# Shaping a nanobody against a Rhodospirillales acyl-CoA thioesterase

An isoleucine on a strand of this Rhodospirillales acyl-CoA thioesterase offers a hydrophobic foothold to both CDR1 and CDR2 of the starting nanobody. The rest of the site includes neighbouring strands, helical residues and a loop near the target's N terminus.

Target sequence: MTDPRISEIDPLDAFRTPNAARFATATNIRYEDLDINGHVNHARYLAYIEECRLALRRHLNTSLKLSEDIGWVIGAITIRYHRSVLYPATVRVETRPIHIGRTSFTLGYGLYDGAHCAVTALSRSICLDRAQGNQPVPLPDALAQELRARMNADQYWVA

Starting nanobody: QVKLQQSGGGLVQPGGSLRLSCAASESVSNILAVGWYRQAPGNQRELVATIFGEGGKFYADSVKGRFTISRDNAKNTVYLQMNNLEPGDTAVYYCNLWLIDDSFILTNYWGQGTQVTVSS

A model of the two together, with the target as the first chain:
Amino acid sequence: MTDPRISEIDPLDAFRTPNAARFATATNIRYEDLDINGHVNHARYLAYIEECRLALRRHLNTSLKLSEDIGWVIGAITIRYHRSVLYPATVRVETRPIHIGRTSFTLGYGLYDGAHCAVTALSRSICLDRAQGNQPVPLPDALAQELRARMNADQYWVA
Amino acid sequence: QVKLQQSGGGLVQPGGSLRLSCAASESVSNILAVGWYRQAPGNQRELVATIFGEGGKFYADSVKGRFTISRDNAKNTVYLQMNNLEPGDTAVYYCNLWLIDDSFILTNYWGQGTQVTVSS
């Protein structure tokens, strides 16, 4: 009857299910995050995702002792909304790397309200060196190695 | 246009094995993900396994430990090795390829589908 190939498909369907091995953050939504219908405004999900990405950045900068001159900027982000989040709630955002380039890497994200996936997203981050005028540079070896290790499933992040 | 040609599948007894193949019509350098999906009559589509462009893998809980996804870049082919098959694995299996270009535009392609039947 219905061809499964006609239905919408998400490149991050693997992120529809929570996974404790992924790096994660939690954010309490605020009343001001709501739209007129009482649901979290679609733009606010980007802020929750950003907090997860920044927490990961802080974790990696510290654990790998990366130079203060190494920065990350978002080159692009794609986001898909699957269900609304109501107030009050605590949302969990999980992330893991899914692609590593020479000067960039791509993170996948799942955003959950309890067991239910509200949002999936992916972002491309570009590695910059502030000492070189914010030019894109190859990922430092330690960073590239750590990101590759985390792309393999079933490895837990150390908190 | 990339075309995906699936092969493998068929009828097998419980406990048996099959290997599905999904071959791209040309070399593709900007792969984000290749996924295997399955659908049995009357059921919703289920993601079975994913392999990402740099080799990261995901398996649904229902197949973990029994199925293995792998990729042979020289042959532009992704495989799904299915071991210890159960009647509940009976479905049409579809491969799906996601590409992402330098402008961050995502495109996907489907294989034609391959029937797998597990019955005693």
């Amino acid at each position: 009857m219905t061809d499964p190939r006609i239905s919408e498909i998400d490149p991050l369907d693997a992120f529809r299910t929570p996974n404790a091995a992924r790096f994660a953050t939690a954010t309490n939504i605020r009343y001001e995050d709501l739209d007129i219908n009482g649901h979290v405004n679609h733009a606010r999900y980007l802020a929750y995702i950003e907090e997860c990405r920044l927490a990961l950045r802080r974790h990696l900068n510290t654990s790998l002792k990366l130079s203060e001159d190494i920065g990350w900027v978002i080159g692009a982000i794609t986001i898909r909304y699957h269900r609304s989040v109501l107030y009050p709630a605590t949302v969990r955002v999980e992330t893991r790397p899914i692609h590593i380039g020479r000067t960039s890497f791509t993170l996948g994200y799942g955003l959950y309200d309890g067991a239910h996936c509200a949002v999936t997203a992916l972002s491309r981050s570009i590695c910059l060196d502030r000492a070189q005028g914010n030019q894109p540079v190859p990922l430092p070896d330690a960073l590239a190695q750590e990101l590759r290790a985390r792309m393999n499933a079933d490895q837990y992040w150390v908190a | 246009q990339v075309k995906l040609q699936q092969s493998g599948g068929g009828l097998v007894q419980p406990g048996g094995s099959l290997r599905l193949s999904c071959a791209a019509s040309e070399s593709v350098s900007n792969i984000l993900a290749v996924g295997w999906y399955r659908q049995a009559p009357g059921n919703q589509r289920e993601l079975v396994a994913t392999i990402f462009g740099e080799g990261g893998k995901f398996y649904a809980d229902s197949v973990k430990g029994r199925f293995t996804i792998s990729r042979d870049n020289a042959k532009n082919t992704v495989y799904l090795q299915m071991n210890n098959l159960e009647p509940g694995d009976t479905a049409v299996y579809y491969c799906n390829l996601w590409l992402i270009d330098d402008s961050f535009i995502l495109t996907n392609y489907w294989g034609q589908g391959t029937q797998v039947t597990v019955s005693s």

All structures and binding outcomes here come from computation, and none has been measured. Numbering is sequential along each chain and follows no antibody scheme.

That isoleucine, target I98, lies against binder L32 in CDR1 and F52 in CDR2. In CDR3, F104 covers target strand residues A76 to T78 and L122 to R124, while W98 rests on target I9, D10 and P11. The binder's framework, including Y37, R45, Y94 and W110, holds the target's N-terminal region.

Each mutant is built from and compared with the parent, the best design so far. Replacements are always in the binder.

## Mutant 1: F104W

Replacing F104 in CDR3 with tryptophan lowers predicted affinity. The larger ring still covers target A76 and L122 to R124 and forms a hydrogen bond to T78, but gives up packing against I77 and T78. The new bond may not repay the loss of close fit, and the parent keeps F104.

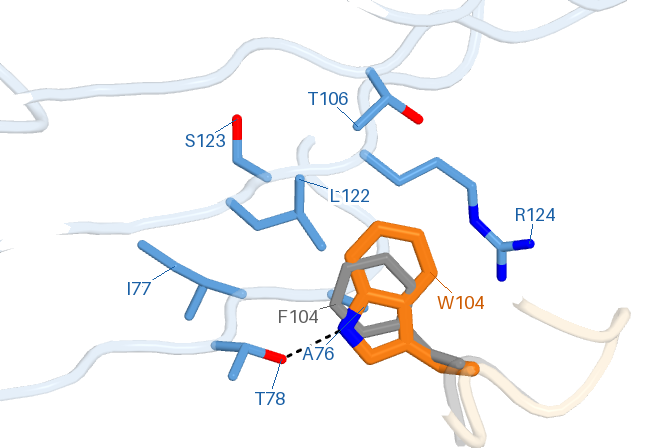
F104W beside target A76 to T78 and L122 to R124, with the old side chain gray, the new one orange and target residues blue. Here and below, any dashes link polar atoms that lie close in one sampled model; only those that persist from model to model count as bonds in the text.

## Mutant 2: F104L

With F104L, predicted affinity is much lower. Phenylalanine spans the target strands around I77 and S123, whereas the leucine mutant cannot be placed reliably. Hydrophobicity alone seems insufficient on a patch that may need a broad, flat ring.

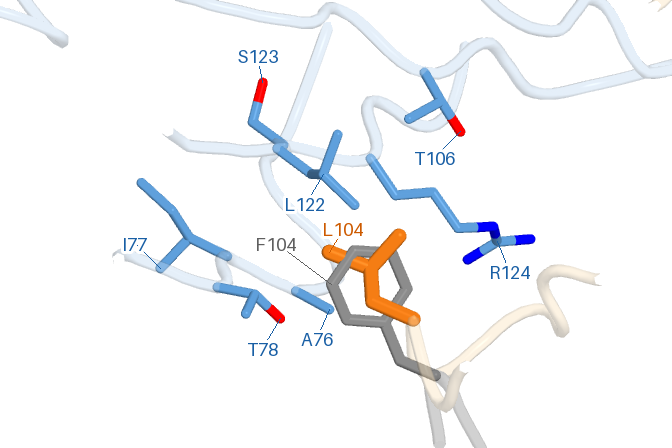
F104L with target A76 to T78, T106 and L122 to R124.

## Mutant 3: N108T

The CDR3 replacement N108T makes the modelled interface deteriorate sharply. Asparagine only grazes target I9, and threonine has no lasting contact. Elsewhere, binder Q39 loses target P4, R45 loses its hydrogen bond to the target E8 backbone, and Y94 loses target R5. Position 108 may help seat the framework indirectly, since its own contact is too slight to explain the result.

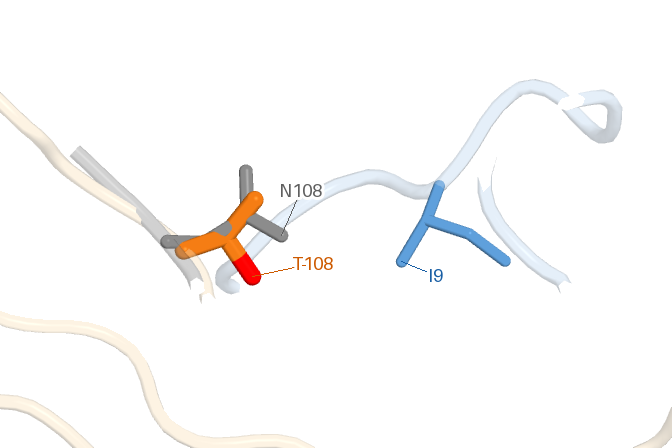
N108T next to target I9.

## Mutant 4: F104M

F104M gives far lower predicted affinity. Methionine reaches target A76 and L122 to R124 but leaves I77 and T78. Binder W98 also loses target D10, and binder L106 loses target P11. A flexible chain probably braces CDR3 less well than a rigid ring.

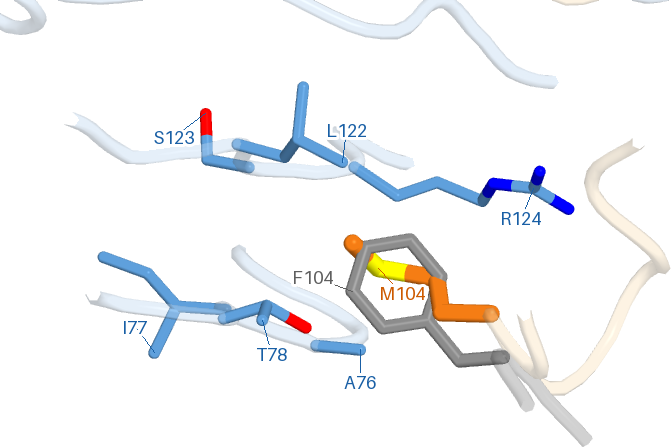
F104M against target A76 to T78 and L122 to R124.

## Mutant 5: F52W and D101V

When F52W in CDR2 is paired with D101V in CDR3, the modelled interface deteriorates badly. In the parent, F52 lies against target F15 and I98, and D101 just brushes target R124. The mutant has no dependable binding arrangement. Crowding at 52 and the loss of a charge at 101 are both possible causes, which this pair cannot separate.

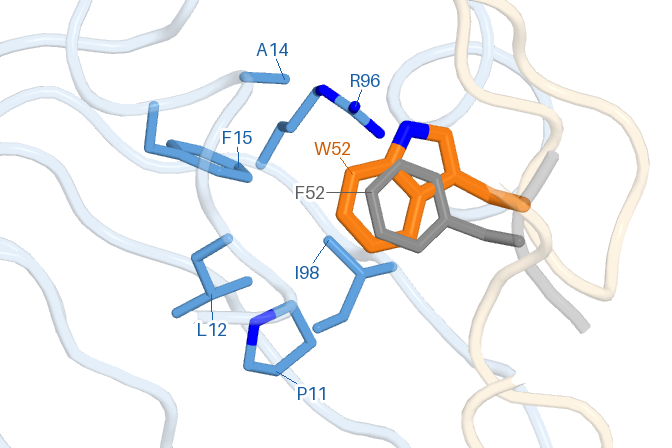
F52W among target P11, L12, A14, F15, R96 and I98.

## Mutant 6: L32E

Predicted affinity falls steeply with L32E in CDR1. Leucine sits among target P11, I98 and L122, all nonpolar, and no convincing complex emerges with glutamate. The likely cost is stripping water from a carboxylate in a patch that offers it no partner.

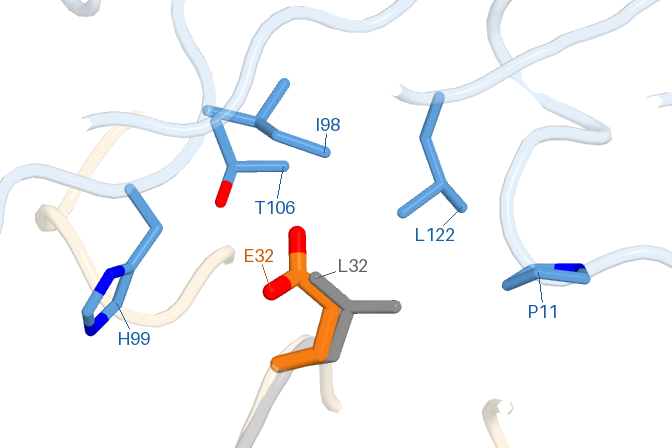
L32E laid onto the parent's pose, near target P11, I98 and L122.

## Mutant 7: G56Y and F104W

Combining G56Y in CDR2 with F104W raises predicted affinity. Glycine scarcely reaches target R96 and M151. Tyrosine packs against both, hydrogen-bonds to target R22 and uses its backbone to bond to target N152. W104 trades target I77 and T78 for T106. Meanwhile, binder F52 gains target L12, and binder L106 loses target P11.

Because F104W alone is unfavorable in the same parent, the gain probably comes from adding Y56, whose ring and hydroxyl suit a mixed polar and nonpolar surface. Whether Y56 needs W104 is untested. Both replacements pass into the new parent.

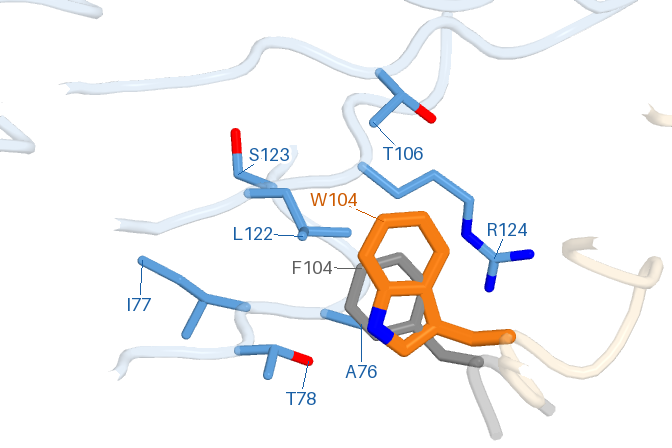
F104W with target A76 to T78, T106 and L122 to R124.

## Mutant 8: E54S

The modelled interface improves with E54S in CDR2. In the current parent, glutamate has no stable target contact. Serine hydrogen-bonds to the backbone of target P97 and I98, pairs its own backbone with I98, and packs against I98 and M151.

Binder G53 now also pairs with the target I98 backbone, and binder L32 regains target L122. Y56 picks up target F15 while losing its bond to N152. A small hydroxyl side chain appears to let CDR2 settle along the target strand. S54 is carried forward.

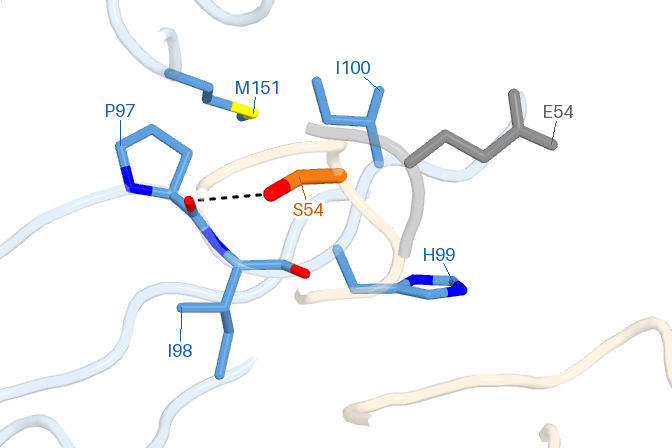
E54S near target P97 to I100 and M151, with the old binder laid onto the new pose.

## Mutant 9: F52W

F52W, now on its own, leaves predicted affinity much lower. Phenylalanine fits among target L12, A14, F15 and I98, but with tryptophan the binder's position becomes uncertain. This hydrophobic niche seems too tight for the larger ring, which may also have contributed in mutant 5.

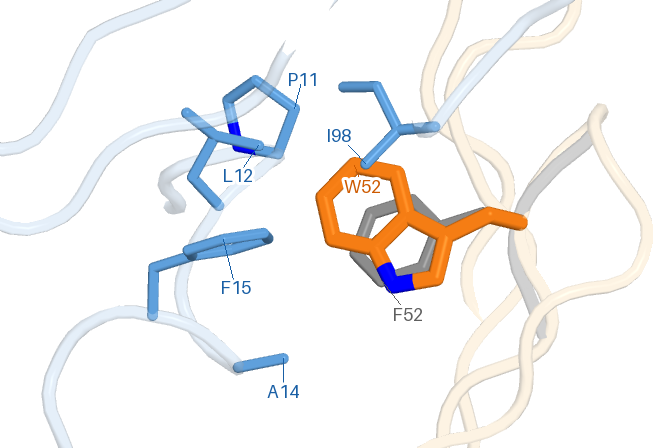
F52W laid onto the parent's pose, among target P11, L12, A14, F15 and I98.

## Mutant 10: Y56K and K57R

Together, Y56K and K57R cause a large deterioration of the modelled interface. Tyrosine's contacts with target F15, R22, R96 and M151 disappear, and the binder docks differently. K56 forms a salt bridge with target D13 but lies near the like charge of target R5. Position 57 goes from a glancing touch on target M151 to no steady contact.

Losing the tyrosine is a plausible cause, though neither replacement is isolated. A new salt bridge is evidently no guarantee of a better design.

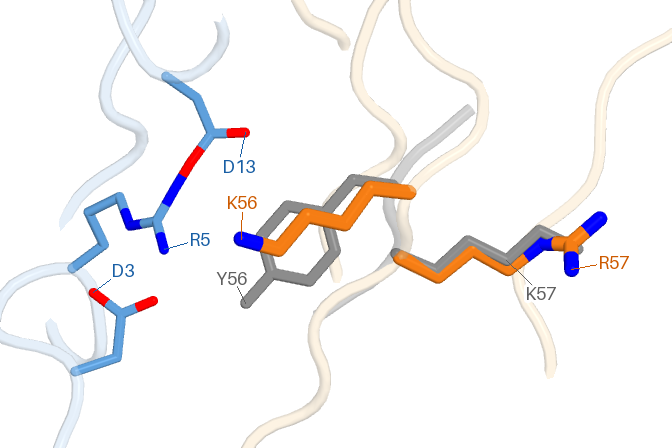
Y56K and K57R with target D3, R5 and D13, the old binder laid onto the new pose.

## Mutant 11: S54W

Predicted affinity is far lower for S54W. Serine nestles against the backbone of target P97 and I98, while the tryptophan mutant finds no trustworthy placement. A bulky ring probably prevents such a close approach.

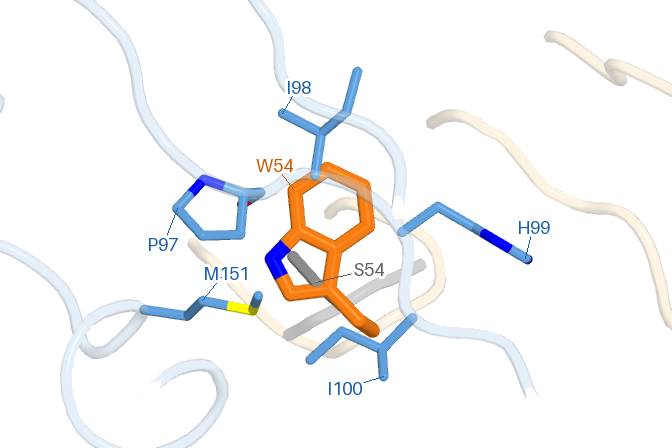
S54W laid onto the parent's pose, beside target P97 to I100 and M151.

## Mutant 12: S54R

With S54R, the modelled interface deteriorates markedly. Arginine bonds to the backbone of target I100 but gives up serine's bonds to P97 and I98. Hydrogen bonds also vanish between binder G53 and target I98, binder Y56 and target R22, and binder R45 and target S7. The long side chain may push CDR2 out of position.

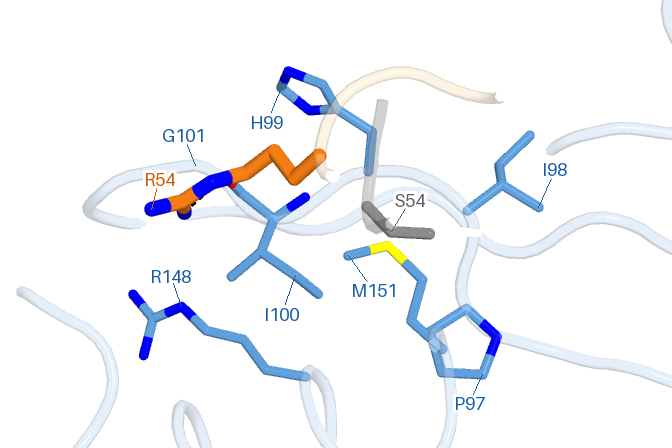
S54R with target P97 to G101, R148 and M151.

## Mutant 13: F52M and F58Y

The CDR2 pair F52M and F58Y lowers predicted affinity greatly. Both parent rings touch target A14, and F52 also meets L12, F15 and I98. The mutant yields no reliable complex. Methionine may fill the niche poorly, or the added hydroxyl at 58 may be hard to accommodate, but the blame cannot be assigned.

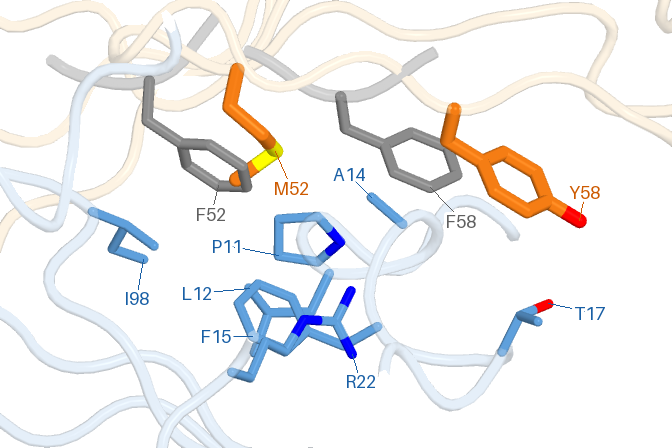
F52M and F58Y near target L12, A14, F15, T17, R22 and I98.

## Mutant 14: S54F

S54F leads to much lower predicted affinity. Phenylalanine keeps only target M151, abandoning P97 and I98. Binder G53 loses its pairing with target I98, binder L32 loses target L122, and Y56 exchanges packing on target F15 for a hydrogen bond to N19. As with tryptophan and arginine, bulk seems to keep the loop from lying along the strand.

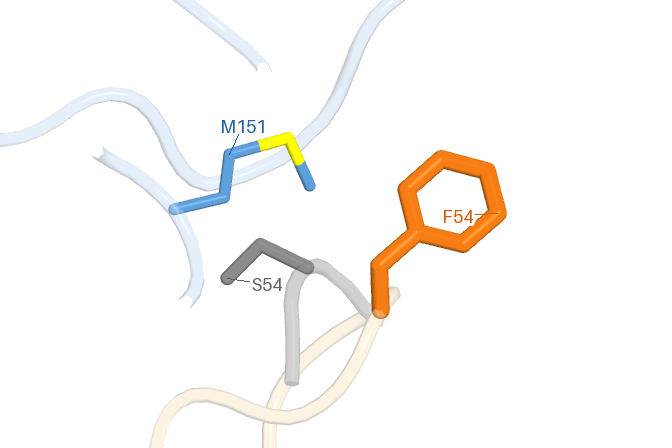
S54F beside target M151, with the old binder laid onto the new pose.

## Mutant 15: G53E

With G53E in CDR2, predicted affinity is higher. Glycine offers only a backbone pairing with target I98. Glutamate preserves it, packs against target H99, hydrogen-bonds to the I100 backbone and forms a salt bridge with R148, which its own backbone also engages. Binder L32 loses target L122.

Unlike glutamate at 32, this one has a positive partner and a backbone group within reach, which probably offset the cost of bringing a charge into the interface. This mutant becomes the parent.

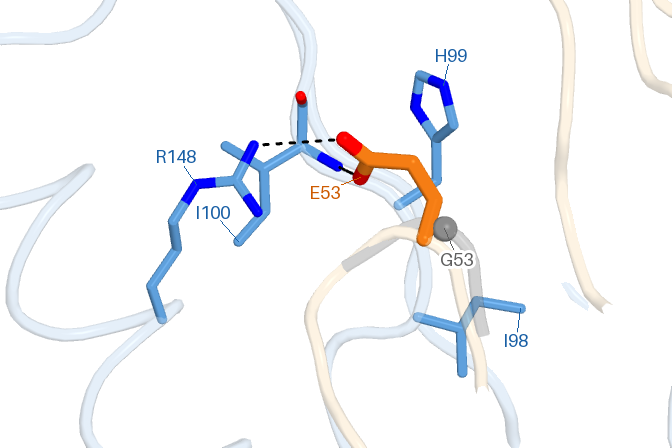
G53E with target I98, H99, I100 and R148.

## Mutant 16: L32A

Trimming L32 to alanine makes the modelled interface deteriorate severely. Leucine now touches only target I98, yet without it the binder has no well-defined position. Taken with L32E, this suggests that the site needs both nonpolar character and sufficient reach.

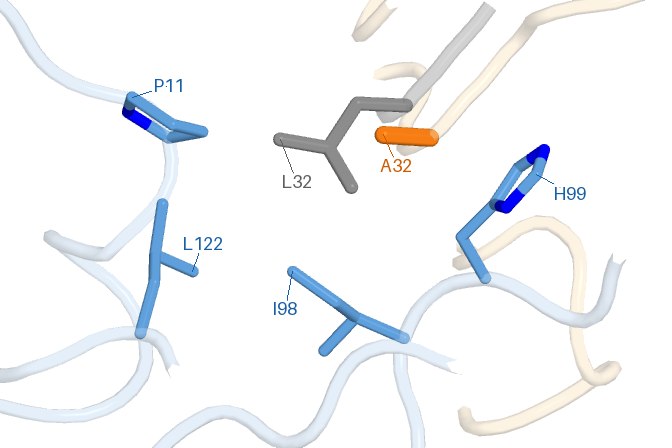
L32A near target P11, I98, H99 and L122.

## Mutant 17: W98A and W104R

Predicted affinity drops heavily when CDR3 receives W98A and W104R. In the parent, W98 covers target I9 to P11, while W104 spreads across the strands around target I77, T106 and S123 and hydrogen-bonds to T78. No credible docking remains. Alanine removes a broad packing surface and arginine could repel target R124, though their separate effects are unknown.

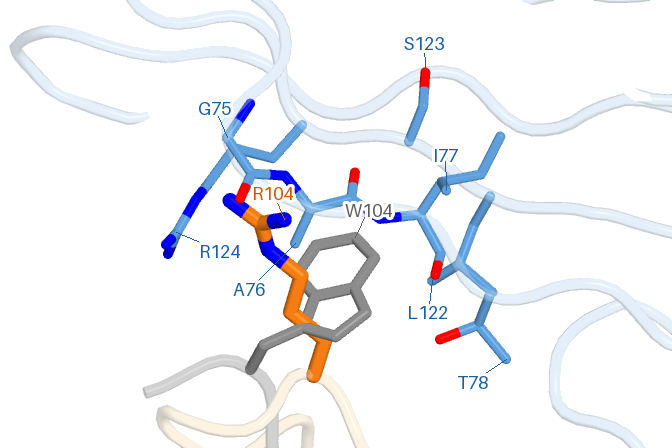
W104R laid onto the parent's pose, by target G75 to T78 and L122 to R124.

## Mutant 18: S54D

S54D makes predicted affinity far lower. Serine bonds to the backbones of target P97 and I98 and packs against I98 and I100, whereas the aspartate mutant cannot be positioned with any certainty. Aspartate is fairly small, so charge may matter as well as size. Its carboxylate cannot donate a hydrogen bond to a backbone carbonyl and would sit beside the binder's acidic E53.

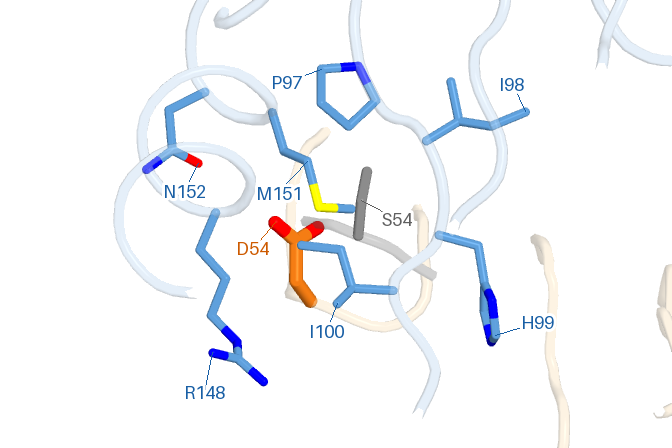
S54D with target P97 to I100, R148, M151 and N152.

## The resulting design

The best design overall is mutant 15, which carries G53E, E54S, G56Y and F104W. Its predicted affinity is much higher than that of the starting nanobody, and its interface is modelled with confidence.

Final nanobody: QVKLQQSGGGLVQPGGSLRLSCAASESVSNILAVGWYRQAPGNQRELVATIFESGYKFYADSVKGRFTISRDNAKNTVYLQMNNLEPGDTAVYYCNLWLIDDSWILTNYWGQGTQVTVSS

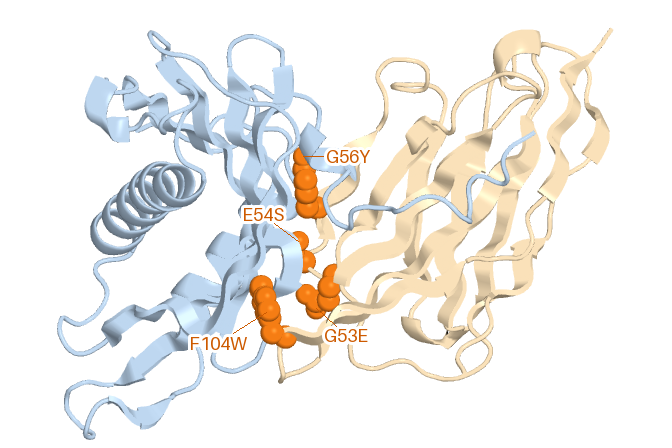
The whole final complex, with the target pale blue, the binder pale orange and side chains that differ from the start as orange spheres.

## What this target wants from a binder

The predictions favor a CDR2 that pairs backbone to backbone with the target strand at I98. Serine at binder position 54 supplies a small hydrogen-bond donor, glutamate at 53 reaches target R148, and tyrosine at 56 packs against target F15 and R96 while bonding to R22.

Around this polar centre, they favor closely fitted hydrophobic side chains: leucine at 32 against target I98, phenylalanine at 52 against target F15 and I98, and an aromatic ring at 104 across the strands. Tryptophan is retained at 104 alongside Y56, although phenylalanine does better in the starting design. Binder W98 and the framework residues Y37, R45, Y94 and W110 hold the target's N-terminal region, but none is tested individually.

The models argue against bulk or negative charge at 54, a short or acidic residue at 32, tryptophan at 52, and leucine or methionine at 104. They also favor keeping N108 over threonine, even though it hardly touches the target.